Mutations in a minibinder against SETD7

The target was SETD7 from Lepeophtheirus salmonis.

Target sequence: METKIPRRRIAILRKVDLEDLIEDNDDGRERKDFLFKVHYKRDVSMDSLLKKHTRKTRVEAFYYYGRKQGYFREFQWDNIFLTLGKYQSDRKEYPIWKRCSGNSYLIHISDKDFIYLYPGINSCIAGSWEKGAMLSGKYGTVEGFDITNGIRVPRIVCSNNVITVGKYDPSTGNKISSNPLLTDPFEDDNVYILPSSIGELAGEGLYAKKLIPSGSLVCLFNGIRKTKYGLVKRIKPSDEEWSDYRLTLDKSTDLDVPLTSISLESYKATLGHKACHCFEKKNAKFENLFHPRFGEIMSILATKDILPNEEVFVNYNYNLSYSPDWYLSLWKEFKAKYHSQK

Starting binder sequence: MRQINGDDRKNFDDKDYELIEKLAKEAKKKLSDLIDKLRENGDLSDSSDFLEDAFEILEKMMEEVMKKTDNKDFLEVVDSLFLRILRQFWYMNF

Modelled complex:
């Protein structure tokens, strides 16, 4: 007699391309082989509304008497979204894991409580939700995982750092902070600013306070959303209207750090704009990130282990047709050096 | 650090900016209304189809925009904005 799911079926929940089991009747309820199925439904592409694509939501789930029952994984819209949890007769139960952009995770503990895991899964925000809006939270660390309803839930130790959402604009419907120029405790824990090791003319640089493993978060890049259509409003270009700390979020929007937030003395924004460019020494990259307080922002993720007190370098990935002369010069020098080393 | 997308330097007028802002607000309102409806009906925990309904709403909005313009760059900007709005609603509510 088996009183729990066999180990093979637990492994199915991690990764499965196994054959479907034939549906069985319920006569052997205590030793019941759940019918495992992989099924697809067609979706319109999440990458573009302008083009028709056939996409699939892949559902890996157990069935009992024709209803979803037990562990599931859903890979929605060509694996962009991953949801993991348990069904009870076609209804999803808490906790529910959701993979978000940047390889961050949002874990719904209840209809009111969540845990957000920063990329690298060692740090978190434990907070509260109301009607799809973060109300508050505390920054914390992950010490391990407990099991609730057969699903892993982070065991956390929260700091005294309370994270408030601040004011949001109800007319937007996003229910995220309307003030993007707020600090995040992760950054104070993870990075610091000193003059760049490139030299005095490079200005400030970003440095690791501790080992930052490859694939984990270095810091955040948030800013004021400005529409890329601002080119018409920029036909009278003025440096007072544009900062040097602007980064593409997507095709519609840039993130801009205003001049009032650049000074170390009055700095109140995230730190990603302090990372310097270097082709040779790059150890990190820009990456989209979902953040429960800010929504979609940019971030810096490590591409290599970054040692304590090592400077963080990224590739700015400028369009060579419209890049500054200093970038073009560095790019040409890097390409020449690469060829000579072969 | 500064990024400039050279091909994004299309000249649009103030009407274009006003339309983008209007479309963003309308999309957010329609998705918010969809969420509120699902909550009132007690369907939110069962809303595996939210993405389908939300995507249909945004697709219809895109079709109306496409009747008024064939400017590909403008349409790609609106498309990108709509998809980001959809992702944020999905993350925050499901």
């Amino acid at each position: 007699m088996e009183t729990k799911i066999p180990r093979r079926r637990i492994a199915i929940l991690r990764k499965v391309d196994l054959e479907d089991l034939i549906e069985d009747n319920d006569d052997g309820r205590e030793r019941k082989d759940f019918l495992f199925k992989v099924h697809y439904k067609r979706d319109v592409s999440m990458d573009s509304l302008l083009k028709k694509h056939t996409r699939k939501t892949r559902v890996e789930a157990f069935y009992y008497y024709g209803r979803k029952q037990g562990y599931f994984r859903e890979f929605q819209w060509d694996n962009i979204f991953l949801t993991l949890g348990k069904y009870q007769s076609d209804r999803k139960e808490y906790p529910i894991w959701k993979r978000c952009s940047g390889n961050s995770y949002l874990i719904h503990i209840s209809d009111k409580d969540f845990i957000y895991l920063y990329p690298g899964i060692n740090s978190c925000i434990a907070g509260s939700w109301e009607k799809g809006a973060m109300l508050s939270g505390k920054y914390g660390t992950v010490e391990g995982f407990d099991i609730t309803n057969g699903i892993r839930v982070p065991r956390i130790v929260c700091s005294n750092n309370v994270i408030t959402v601040g004011k949001y604009d109800p007319s937007t419907g996003n229910k995220i902070s309307s003030n993007p120029l707020l600090t995040d405790p992760f950054e104070d824990d993870n990075v610091y600013i000193l003059p760049s090791s490139i030299g005095e003319l490079a200005g400030e640089g970003l440095y690791a306070k501790k080992l930052i493993p490859s694939g984990s978060l270095v810091c955040l890049f948030n800013g004021i959303r400005k529409t890329k259509y601002g080119l018409v409003k920029r036909i009278k270009p003025s440096d007072e209207e544009w900062s040097d700390y602007r980064l593409t979020l997507d095709k519609s929007t840039d993130l801009d750090v205003p001049l009032t937030s650049i000074s170390l003395e009055s700095y109140k924004a995230t730190l990603g704009h302090k990372a310097c460019h270097c082709f040779e020494k790059k150890n990190a990259k820009f990456e989209n990130l979902f953040h429960p307080r800010f929504g979609e922002i940019m971030s810096i993720l490590a591409t290599k282990d970054i040692l304590p007190n090592e400077e963080v370098f990224v590739n700015y990935n400028y369009n060579l047709s419209y890049s500054p002369d200093w970038y073009l010069s560095l790019w040409k020098e890097f390409k020449a050096k690469y060829h000579s080393q072969k | 650090m500064r990024q400039i997308n050279g091909d994004d330097r299309k000249n649009f007028d103030d009407k274009d900016y006003e339309l983008i802002e209007k479309l963003a607000k309308e999309a957010k309102k329609k998705l918010s209304d969809l969420i509120d409806k699902l909550r009132e009906n007690g369907d939110l925990s069962d809303s595996s189809d939210f993405l389908e309904d939300a995507f249909e709403i945004l697709e219809k909005m895109m079709e109306e925009v496409m009747k008024k313009t064939d400017n590909k760059d403008f349409l790609e900007v609106v498309d990108s904005l709509f998809l980001r709005i959809l992702r944020q609603f999905w993350y925050m509510n499901f």

All structures and binding outcomes described here were computed, not measured.

The first mutant had arginine in place of the binder's Lys28, which lay against target Thr172, and arginine in place of Glu52, which grazed target Lys41. It scored level with the starting design, which remained the current lead. Arg28 added a hydrogen bond to the backbone of target Ser171, to no evident benefit, and Arg52 made no lasting contact.

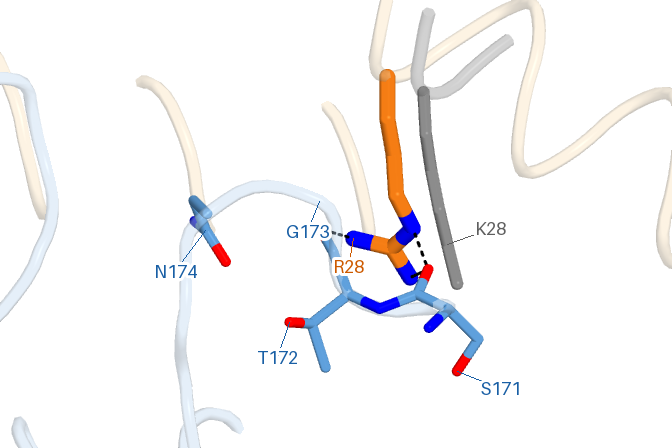
Arginine (orange) in place of Lys28 (gray), with target residues Ser171 to Asn174 (blue). Here and below, any dashes link polar atoms that lie close in one sampled model; the discussion ignores those that don't recur across predictions.

Next came tyrosine in place of Asp49, which had formed a salt bridge with target Lys41, and isoleucine in place of Phe82, which had rested on target Leu49. Predicted binding was essentially unchanged, and neither was kept. Both contacts disappeared, suggesting that they were dispensable.

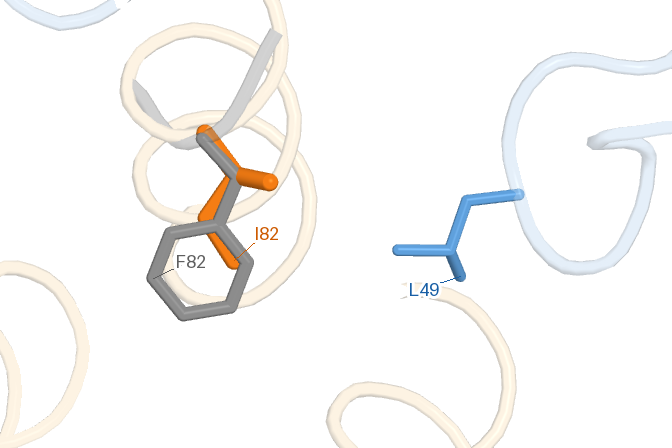
Isoleucine in place of Phe82, with target Leu49.

Leucine in place of Met1 was paired with lysine in place of Tyr17. Met1 had nestled among target Phe221, Phe286 and Tyr316, while Tyr17 had met target Tyr229 and Lys233. The pair scored about the same as the current lead and was dropped. Leu1 left the aromatic cluster, but Lys17 and binder Glu21 reached target Thr227, possibly compensating.

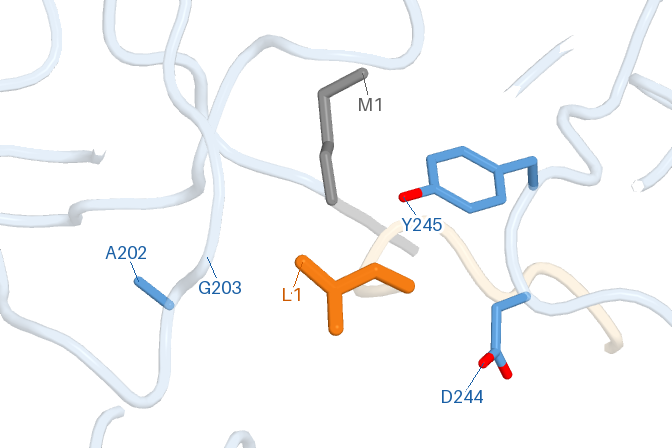
Leucine in place of Met1, with the old binder overlaid on the new pose and target Ala202, Gly203, Asp244 and Tyr245.

The fourth mutant carried tyrosine in place of Gly6, which skimmed target Asn319 and Tyr322, and glutamate in place of Met92, which sat against target Gly132, Ile176 and Phe290. The result was a predicted loss. Tyr6 lay along target Tyr322 to Pro324, while Glu92 gave up Ile176 and Phe290 for target Lys175. A carboxylate probably suited that hydrophobic patch poorly, though losing a flexible glycine may also have mattered.

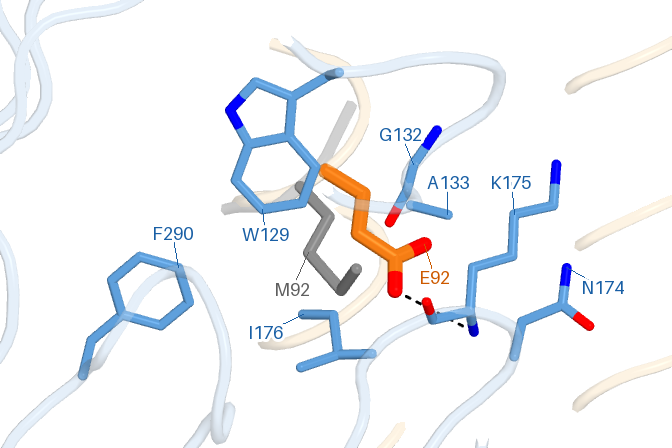
Glutamate in place of Met92, with target Gly132, Lys175, Ile176 and Phe290.

Glutamate in place of Met92 was then combined with asparagine in place of Tyr17, methionine in place of Leu75 and leucine in place of Phe89. On the target, Tyr17 had touched Tyr229 and Lys233, Leu75 had touched Leu50, and Phe89 had touched Gly173. This mutant was predicted to bind more weakly. It adopted a different pose in which none of the new residues made firm contact, so no single mutation could be blamed.

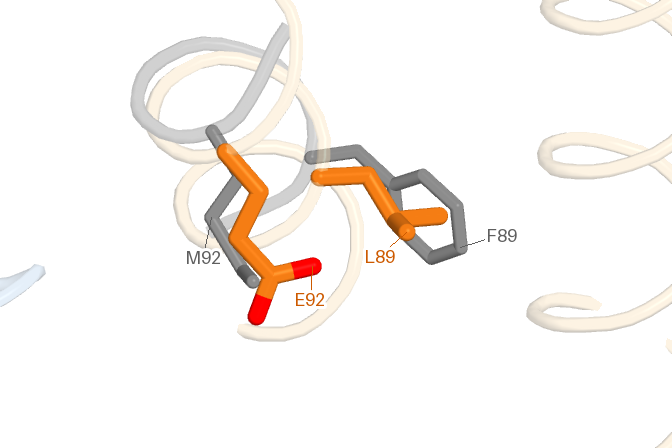
Glutamate in place of Met92 and leucine in place of Phe89, with the old binder overlaid on the new pose.

The sixth mutant had leucine in place of Met92 and asparagine in place of Arg84, which had formed a salt bridge with target Asp250 and a hydrogen bond with target Thr253. It scored below the current lead. Leu92 still covered target Ile176 and Phe290, whereas the short, neutral Asn84 reached only Asp250. Losing arginine's charge and length therefore seemed the likelier cause.

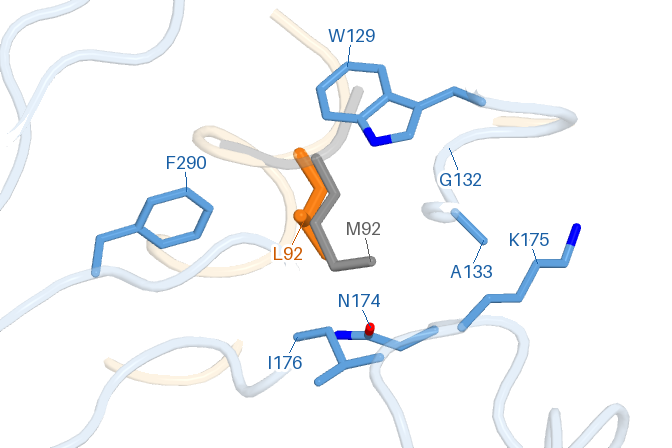
Leucine in place of Met92, with target Asn174, Ile176 and Phe290.

Isoleucine in place of Gly6 came with tyrosine in place of Ser80, a third-helix residue hydrogen-bonded to the backbone of target Lys251. Together they were predicted to impair binding. Ile6 met target Arg246, and Tyr80 leaned on target Asp250 and Lys251 without the hydrogen bond. A small hydroxyl side chain may have fitted better there, although Gly6 had again been replaced too.

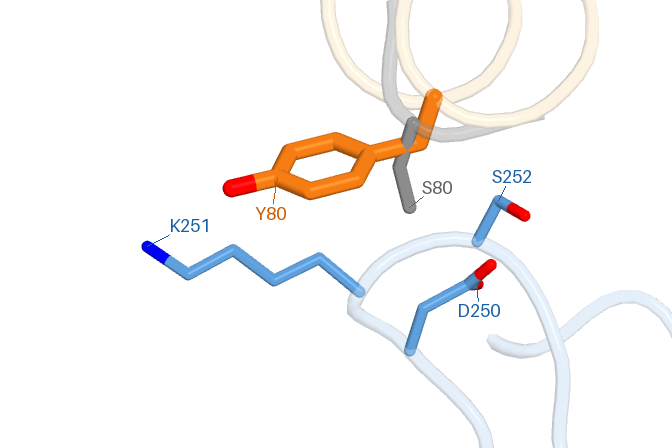
Tyrosine in place of Ser80, with target Asp250, Lys251 and Ser252.

The eighth mutant put valine in place of Glu52, near target Lys41, and glutamate in place of Arg87, which had lain against target Met46 and Phe81 and formed a salt bridge with target Glu296. The predicted loss was large. The binder could not be placed reliably, leaving its contacts unknown. Repulsion between Glu87 and target Glu296 was a plausible cause, but the valine was not tested separately.

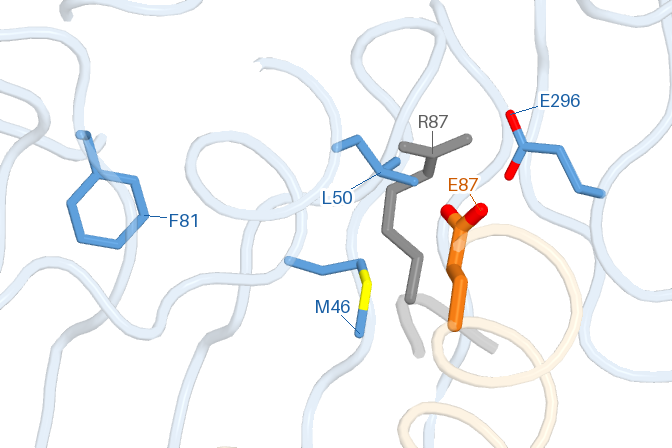
Glutamate in place of Arg87, with target Met46, Leu50, Phe81 and Glu296.

The ninth combined phenylalanine in place of both Tyr17 and Leu58, glutamate in place of Met66 and threonine in place of Tyr91. Leu58 and Met66 had brushed target Leu49 and Leu50, respectively; Tyr91 had contacted target Phe81, Lys98, Cys100, Ser101 and Phe290. Predicted binding held steady, and the current lead stayed. Thr91 retained Cys100, Phe290 and a backbone hydrogen bond to Lys98, while Phe17 kept target Tyr229 and Phe58 settled onto Leu49, perhaps offsetting the lost ring. Binder Arg87 lost its salt bridge, suggesting that the bridge itself was not essential.

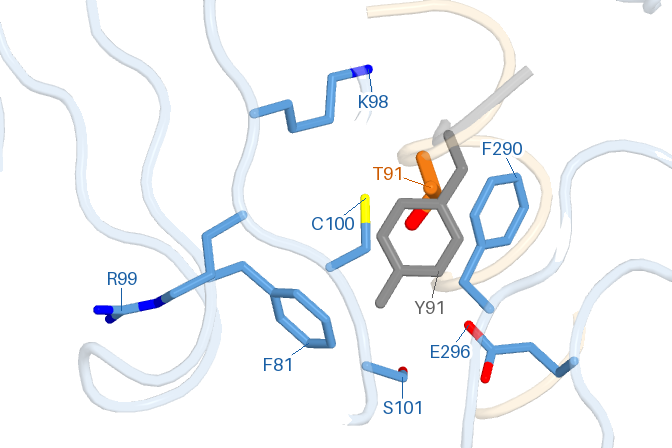
Threonine in place of Tyr91, with target Phe81, Lys98, Cys100, Ser101 and Phe290.

Aspartate in place of Met1 was tried with threonine in place of Asn5, glutamate in place of Asp46 and tryptophan in place of Met62. Asn5 had hydrogen-bonded to target Thr248, Met62 had touched target Leu50, and Asp46 had no stable partner. The mutant scored level and was set aside. Asp1 left the target's aromatic cluster and Trp62 met target Ser48. New backbone bonds from binder Gln3 and Thr5 to target Thr248 and Arg246 suggested an adaptable N-terminus.

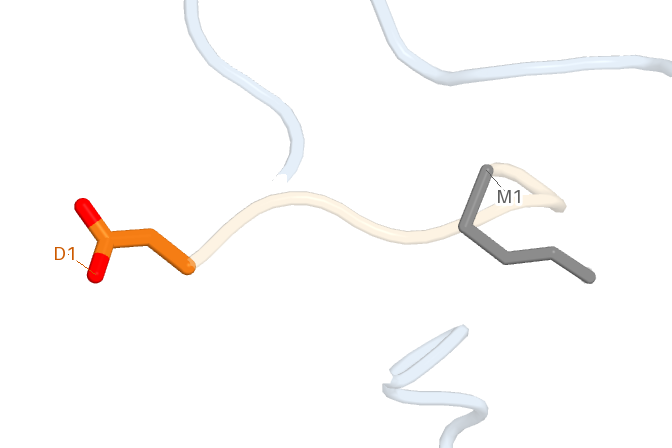
Aspartate in place of Met1, with the old binder overlaid on the new pose.

The eleventh mutant had arginine in place of Lys28, beside target Thr172, and glutamate in place of Gln88, which hydrogen-bonded to the backbone of target Glu296. It was predicted to bind more tightly and became the current lead. Arg28 stayed on Thr172, while Glu88 kept the bond and added contact with target Ile176 and Gly295. Since Arg28 had appeared earlier without a gain, Glu88 seemed the likelier contributor, though it was never isolated.

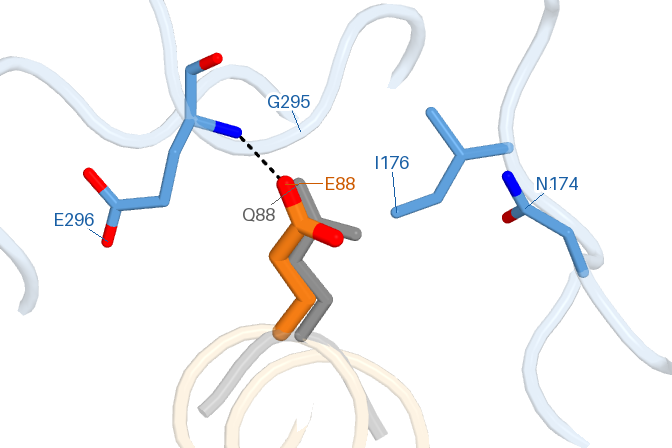
Glutamate in place of Gln88, with target Asn174, Ile176, Gly295 and Glu296.

Valine in place of Ile4 and phenylalanine in place of Ile85 changed residues that had no persistent target contact. A predicted gain followed, and both were carried forward. Val4 tucked against target Leu247, Phe286 and Tyr316, a hydrophobic site that may have suited its smaller size. Phe85 made no regular contact, so any contribution from it was probably indirect.

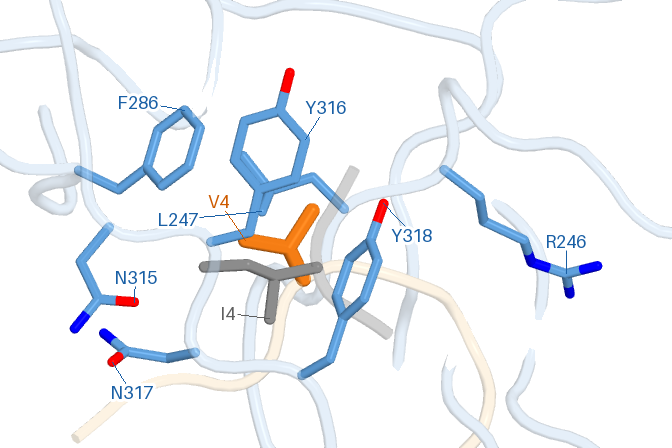
Valine in place of Ile4, with target Leu247, Phe286, Tyr316 and Tyr318.

The next mutant had tyrosine in place of Arg9, which touched target Tyr229 and Leu231, and arginine in place of Met92, now against target Trp129 as well as its earlier partners. It scored about even with the current lead and was not kept. Tyr9 moved to target Val232 and Tyr322. Arg92 preserved methionine's contacts, presumably through its long aliphatic stem, and hydrogen-bonded to target Trp129, Gly132 and Pro292, without a net benefit for the pair.

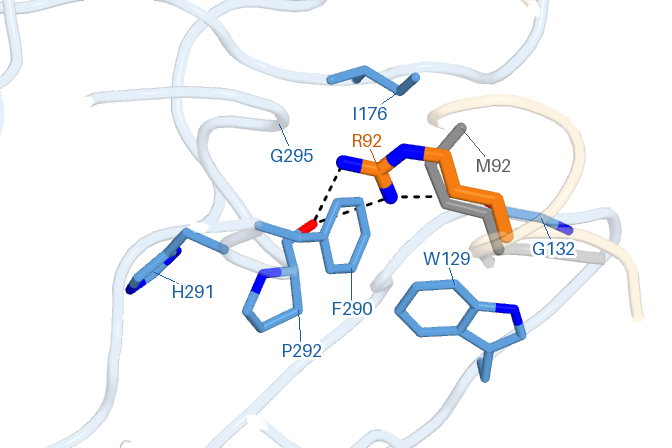
Arginine in place of Met92, with target Trp129, Gly132, Ile176, Phe290 and Pro292.

Asparagine in place of Asp7, which grazed target Leu231 and Tyr322, was paired with methionine in place of the non-contacting Phe85. This scored below the current lead. Neither new residue engaged the target, but the pose shifted, separating binder Asp46 from target Lys68 and binder Leu51 from target Lys41 and Val44. Phe85 may have helped hold the binder's shape, though the contacts did not establish this.

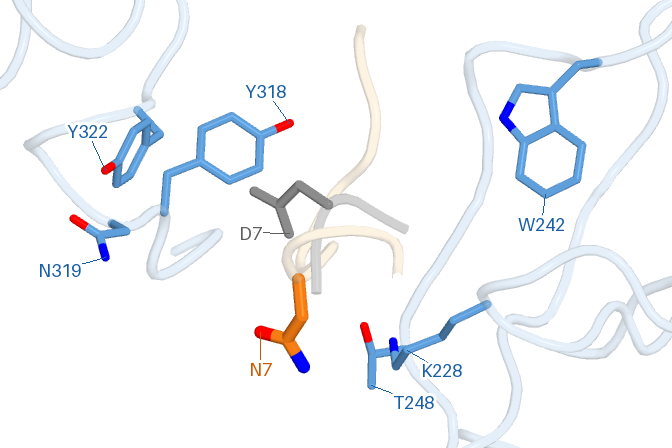
Asparagine in place of Asp7, with target Lys228, Tyr318, Asn319 and Tyr322.

Tyrosine in place of Arg9 and arginine in place of Met92 returned alongside glycine in place of Asp7 and glutamate in place of Asn11, which had skimmed target Gly230 and Leu231. The set was predicted to improve binding and was kept. Tyr9 lay on target Tyr229, Arg92 repeated its hydrogen bonds, and Gly7 and Glu11 made only glancing contact. As Tyr9 and Arg92 had been neutral together, the added loop mutations apparently mattered, perhaps by changing the loop's conformation.

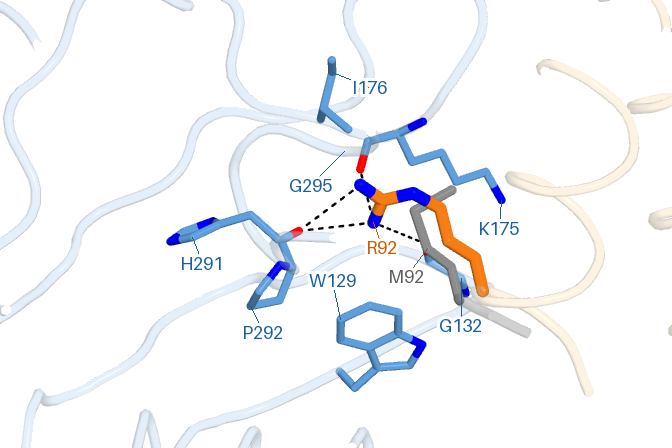
Arginine in place of Met92, with target Trp129, Gly132, Ile176 and Pro292.

That mutant was the best overall and scored far above the starting design. It carried Val4, Gly7, Tyr9, Glu11, Arg28, Phe85, Glu88 and Arg92.

Final binder sequence: MRQVNGGDYKEFDDKDYELIEKLAKEARKKLSDLIDKLRENGDLSDSSDFLEDAFEILEKMMEEVMKKTDNKDFLEVVDSLFLRFLREFWYRNF

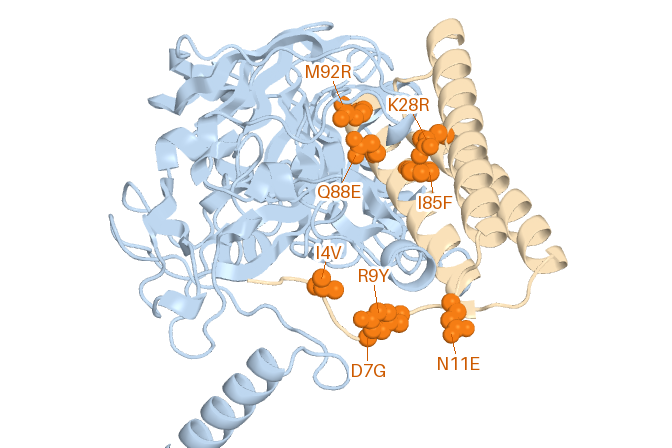
The final complex, with the target pale blue, the binder pale orange and side chains that differ from the start as orange spheres.

Overall, the predictions favored an interface carried by the binder's third helix, although mutations always came in groups and individual roles remained inferences. Its polar side suited a small hydrogen-bonding residue at 80 for the backbone of target Lys251, arginines at 84 and 87 facing target Asp250 and Glu296, and glutamate at 88 for the Glu296 backbone. Position 92 suited a long side chain, methionine or arginine, reaching target Phe290. Hydrophobic binder residues covered target Leu49 and Leu50, while the N-terminal loop did best with valine at 4, glycine at 6 and 7, and aromatics against target Tyr229. The predictions argued against glutamate at binder position 87 or 92, a short neutral residue at 84, bulk at 6 or 80, and possibly methionine at 85.